Scientist: The target is a thioesterase from Gammaproteobacteria.

Target sequence: MYPFIRTLMTLVRAKSRPALAIDGISVMHFRAMPWDIDIFGEVNNGRQLTLFEQGRWDLAVRIGLLSLLKRKGWGLVVAGSSVRYRKRIRMLDAVECRTQCVGVDGRWFYMSQSFWVDGQPCSHALFRTAVTDRGKTLDNAQVTDAIGEQWTHPTPDWVLAWDRADHERPWPPNPLALESV

Starting binder: MFDFEDENGYDEKVYNALTNEMMSRMREHLRRYGHLGPDDVRDIFNQIVDDILEDDEFIDERI

Modelled complex:
Amino acid sequence: MYPFIRTLMTLVRAKSRPALAIDGISVMHFRAMPWDIDIFGEVNNGRQLTLFEQGRWDLAVRIGLLSLLKRKGWGLVVAGSSVRYRKRIRMLDAVECRTQCVGVDGRWFYMSQSFWVDGQPCSHALFRTAVTDRGKTLDNAQVTDAIGEQWTHPTPDWVLAWDRADHERPWPPNPLALESV
Amino acid sequence: MFDFEDENGYDEKVYNALTNEMMSRMREHLRRYGHLGPDDVRDIFNQIVDDILEDDEFIDERI
């Protein structure tokens, strides 16, 4: 129940905010409340993922993507993520969430998100996402054409390096070889 | 959810209205069909999302 209401609140607020270009930066503000905090008095790594998701909802509304997904019956999925946690976020901290699409290739949208407290970065996340139609990823040219904007930015080298390294990860997962006894 | 900087309690009113709407639709579904599963809850959520996106008066009528 609670995550649904938080998401609906985000959508209501985003609808009242100015439209963004597809390469625009969403900036959201929230306060770390007691219900976001673990027993150590900080926003744990898992909760940060659910809070980052709110930033992607704000961006999706403001670039016209969410309305497009609803009209077309398209979905949106997260296929992978990488998070750096450098500074703790504590109870009652005023948090700024920054969200930007930083790369688009034929299949993936790469979303860069960060949390900031008192002008200092705390966490940085990279999400690999896709638009889907009936379980299949769309060619992103279809998505950008439907939005009515062109993507001209080269994908940053650090994103490409991460993506290549992630493709080396085995599927199914392999354990480390154990020493025979 | 409740921001201490929320003058006039607007955010609290919107939160309560959305909570009431979600719960009301879930109760009505259960009353009408005798069950409420995860797919039903997802459909109700998506209906409310559509209302927010398509009806400029949706929230104002509920606060």

Colleague: All the structures and binding outcomes we discuss are computed, not measured.

Scientist: How would you tag the D11Y mutant: better, worse or tied?

Colleague: Predicted better, so it becomes the incumbent. In the binder's first helix, D11 touches target M9 and forms a salt bridge with target R13. Tyrosine gives up the charge but lies against both, suggesting that broad packing is worth more here than the ion pair.

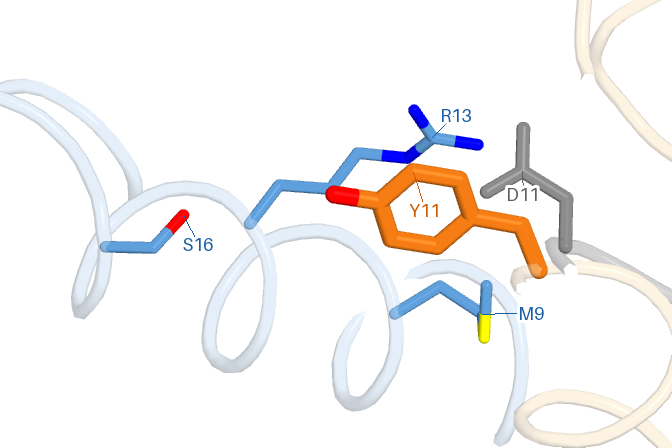
D11Y near target M9, R13 and S16, with the old side chain gray, the new one orange and target residues blue. In every panel, a dashed line is a polar contact in that particular model; the description keeps to bonds found in a majority of the models.

Scientist: Could M22I boost binding?

Colleague: No, it likely reduces it. Either side chain at this first-helix position touches target F4, but binder L18 loses target M9 and binder F45 loses target T7. Flexible methionine may let its neighbors settle better than branched isoleucine does.

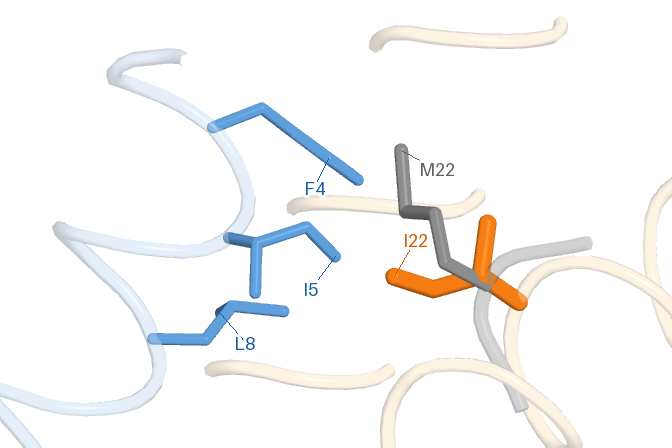
M22I beside target F4, I5 and L8.

Scientist: Is it true that V14L/M22H binds more poorly than the incumbent?

Colleague: Yes, as modelled. In the first helix, leucine keeps valine's contacts with target M9 and V12, while histidine retains target F4 and adds I5. The contacts don't explain the decline, though polar histidine may suit this greasy patch poorly.

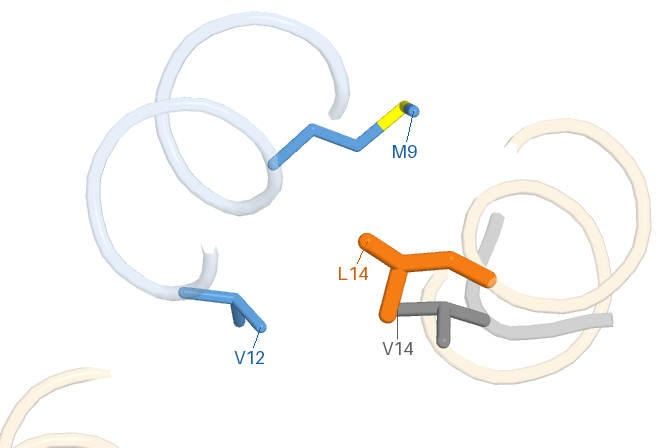
V14L beside target M9 and V12.

Scientist: True or false: I52V/L53A would outperform the incumbent.

Colleague: False, it is predicted to fall far short. Both swaps shorten second-helix side chains. Position 52 keeps target V12 and its backbone hydrogen bond to target K15, but loses target L8 and L11. Position 53 loses target L66 and its own bond to K15. Together they probably hollow out the hydrophobic interface.

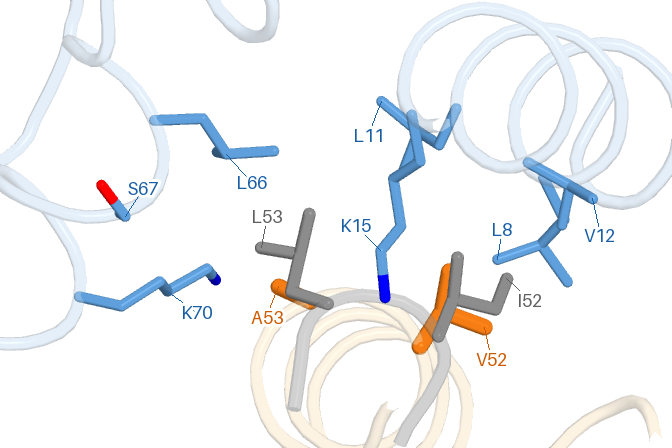
I52V/L53A among target L8, L11, V12, K15 and L66.

Scientist: Your verdict on F45V/D50H: help, hindrance or neither?

Colleague: A predicted hindrance. From the second helix, F45 spans target F4, T7 and L8, whereas valine reaches only the first. Histidine forfeits D50's salt bridge to target K70, and binder N46 and V49 also let go of that lysine. Either swap could be responsible.

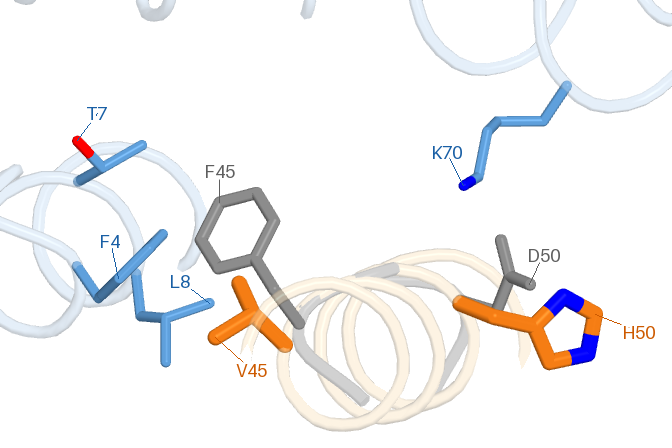
F45V/D50H with target F4, T7, L8 and K70.

Scientist: How does Y11I/L53V alter the interaction?

Colleague: The computed interaction is greatly diminished. Isoleucine only grazes target M9 and R13, where tyrosine sits snugly. Valine preserves position 53's contacts with target K15 and L66, although binder N46 loses its hydrogen bond to target K70. I suspect the missing ring, but the swaps aren't separated.

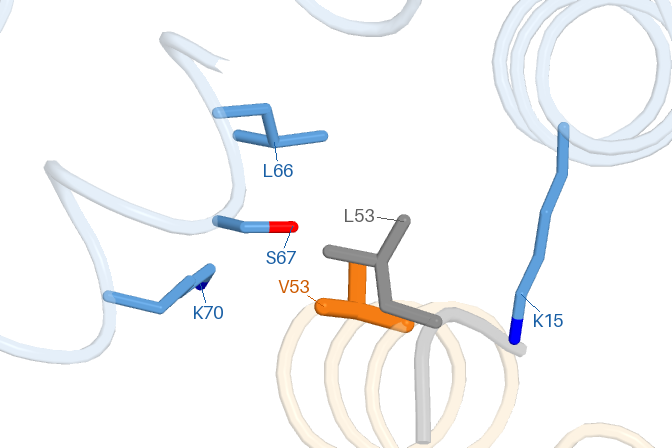
L53V near target K15, L66, S67 and K70.

Scientist: Which tag fits M26Q/N46F: better, worse or tied?

Colleague: Better in the prediction, and both swaps carry forward. Position 26, in the first helix, has no lasting target contact either way. Position 46, in the second, trades its hydrogen bond with target K70 for a glancing touch on target W57. Binder M22 gains target L8, but the contacts offer no clear explanation.

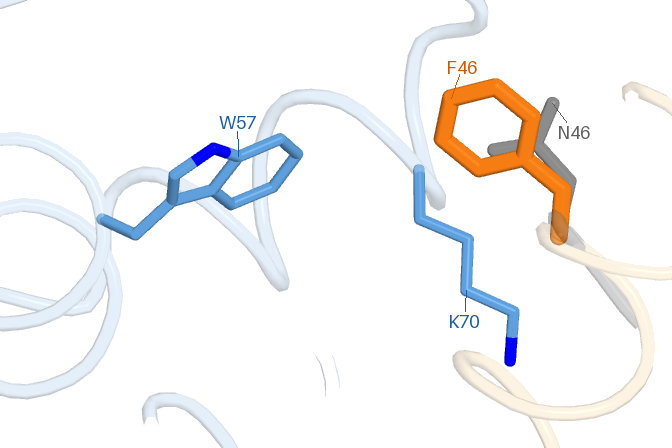
N46F with target W57 and K70.

Scientist: Could F4R/I48L strengthen binding?

Colleague: No, binding likely stays level, so the incumbent stands. Binder F4, in the opening loop, rests on target R31 and A94, while arginine finds no stable partner. In the second helix, leucine touches target L8 just as isoleucine does. Those loop contacts seem dispensable in this arrangement.

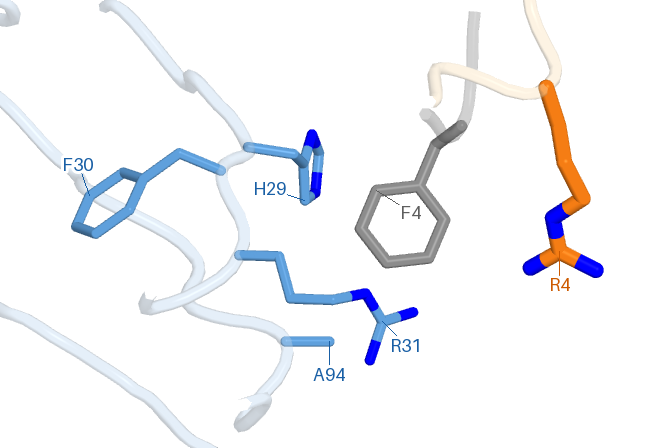
Binder F4R near target H29, F30, R31 and A94.

Scientist: Would I be right that F45Y/I52V binds more weakly than the incumbent?

Colleague: Yes, far more weakly, by prediction. Tyrosine keeps target F4 and L8 but loses T7, and valine again falls short of target L8. New contacts from binder D3 to target R6, F30 and R31 don't compensate. Both the added hydroxyl and the shorter side chain may disturb the central packing.

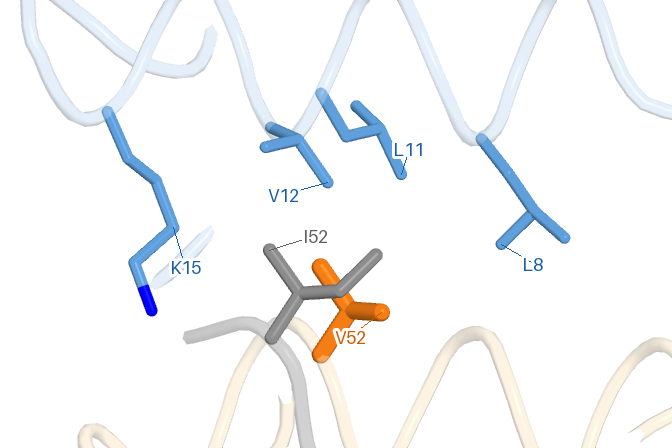
I52V beside target L8, L11, V12 and K15.

Scientist: True or false: the N16F mutant would beat the incumbent.

Colleague: False, they are expected to tie, and N16 stays. Neither side chain at this first-helix position engages the target, so the ring presumably has nothing to grip.

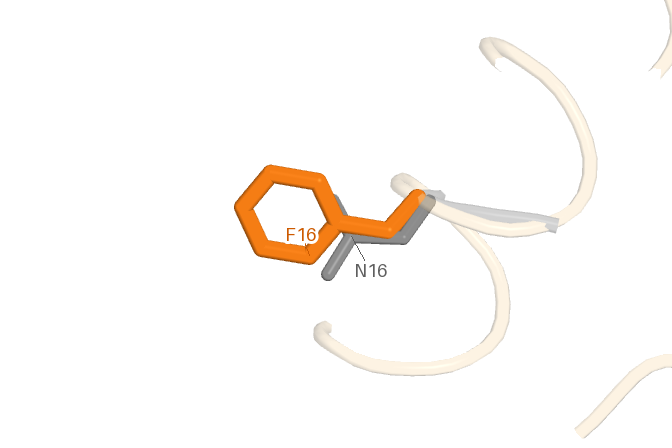
N16F, with no target residue close enough to draw.

Scientist: Is D3E/R42F a help, a hindrance or neither?

Colleague: A predicted help, giving a new incumbent. Neither old residue holds the target steadily. In the opening loop, the longer E3 forms a salt bridge with target R6, touches target M33 and makes a backbone-to-backbone hydrogen bond with target R31. In the second helix, F42 meets target F4. Binder M1 also gains target R31, and binder F4 settles onto target M9 and R13. Loop anchoring and aromatic packing may both contribute.

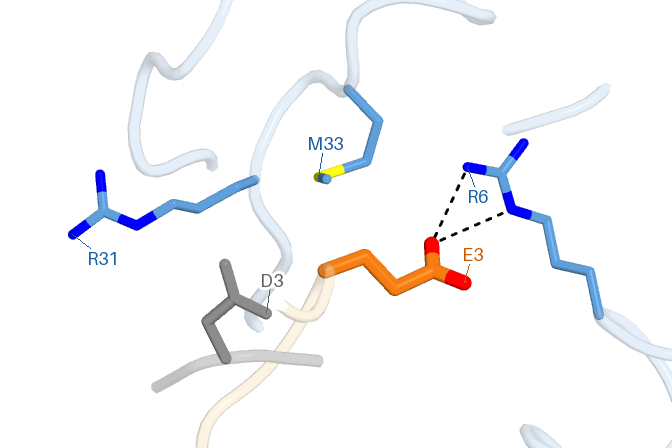
D3E with target R6, R31 and M33, the old binder laid onto the new pose.

Scientist: What does V14S/F45M do to the interaction?

Colleague: It sharply diminishes it in the model. In the incumbent, V14 covers target M9 and V12, and F45 covers target F4, T7 and L8. The mutant cannot be placed reliably, so its contacts are unknown. A small polar serine and the loss of a ring plausibly undermine both helices' packing.

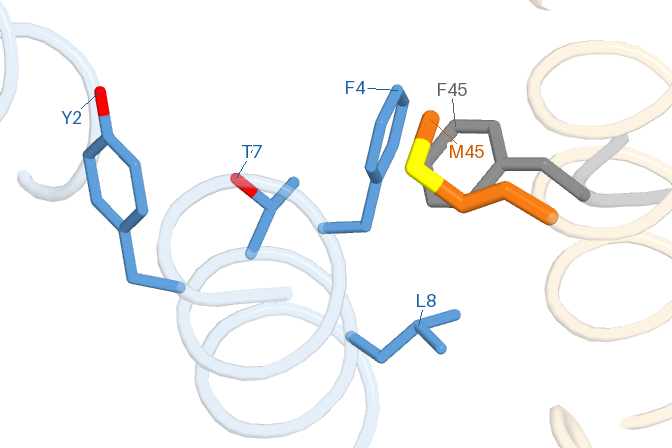
F45M with target Y2, F4, T7 and L8.

Scientist: Tag binder F4E/I59A: better, worse or tied?

Colleague: Predicted much worse. Position 4 leaves target M9 and R13 for H29, and binder E3 loses its bonds to target R6 and R31. Alanine, in the third helix, still touches target V12. That points toward a dislodged loop, though trimming I59 may also cost something.

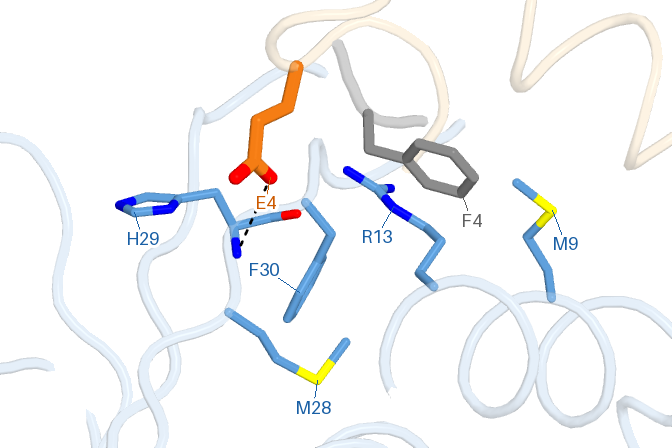
Binder F4E near target M9, R13 and H29.

Scientist: Could M1D/V14M improve binding?

Colleague: No, it likely weakens it. Methionine at 14 adds target R13 to M9 and V12. However, aspartate at the binder's tip loses target R31 and only brushes H29, while binder E3 lets go of target R6, R31 and M33. Loosening the loop may outweigh the added contact.

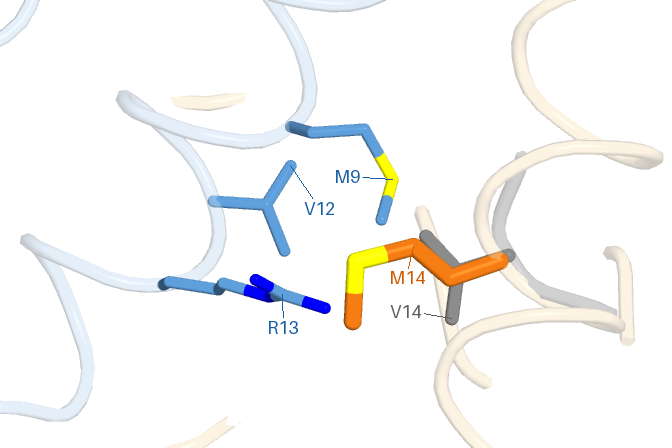
V14M beside target M9, V12 and R13.

Scientist: Is it true that E3D/Y11D binds less well than the incumbent?

Colleague: Yes, that is the prediction. Both swaps restore starting residues. D3 pairs with target R6 and R13 but lacks glutamate's hold on target R31 and M33. D11 keeps target M9 and replaces packing against target R13 with a salt bridge. Extra ion pairs apparently cannot replace that close fit.

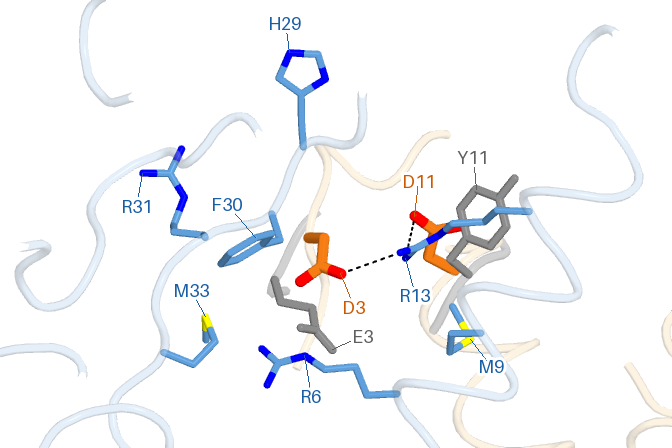
E3D/Y11D among target R6, M9, R13, R31 and M33.

Scientist: True or false: F2Y/F45Y would outperform the incumbent.

Colleague: False, it is computed to do far worse. Binder position 2, in the loop, leaves target M9 and merely skims M33. Tyrosine at 45 again loses target T7, and binder M22 loses target F4, I5 and L8. Hydroxyls may be hard to bury at these nonpolar sites, though neither swap is tested alone.

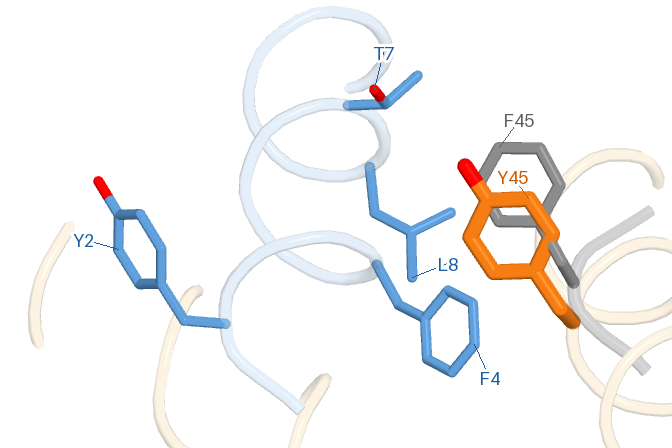
F45Y with target Y2, F4, T7 and L8.

Scientist: Which design comes out best overall?

Colleague: The one carrying D3E/D11Y/M26Q/R42F/N46F. It is predicted to bind far better than the start, with a confidently modelled interface.

Final binder: MFEFEDENGYYEKVYNALTNEMMSRQREHLRRYGHLGPDDVFDIFFQIVDDILEDDEFIDERI

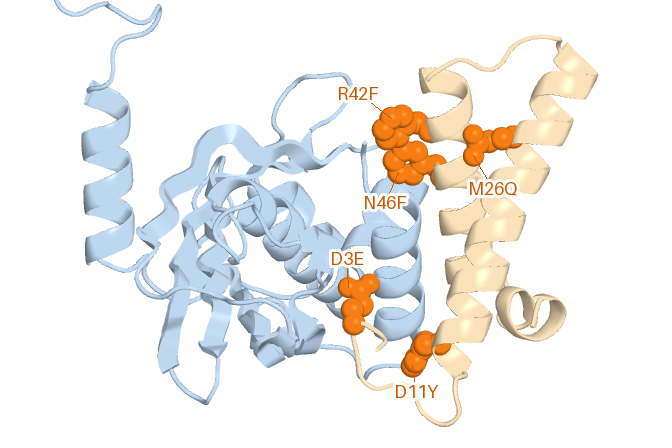
The final complex, with the target pale blue, the binder pale orange and side chains that differ from the start as orange spheres.

Scientist: What does this target want from a binder?

Colleague: The predictions favor hydrophobic coverage of the target helix bearing F4, L8, M9 and V12. On the binder, that means tyrosine at 11, valine at 14, methionine at 22, phenylalanine at 45 and perhaps 42, and large aliphatic residues at 52 and 53. They also favor an anchored opening loop, with nonpolar M1, F2 and F4 around a glutamate at 3 that reaches target R6. At the edge, binder D50 and E54 pair with target K70, and binder D56 with target K15.

They disfavor shrinking the central side chains, adding hydroxyls at 2 and 45, and placing acids at 1, 4 or 11. Most of that evidence comes from paired swaps, so the overall pattern is firmer than any single residue's share.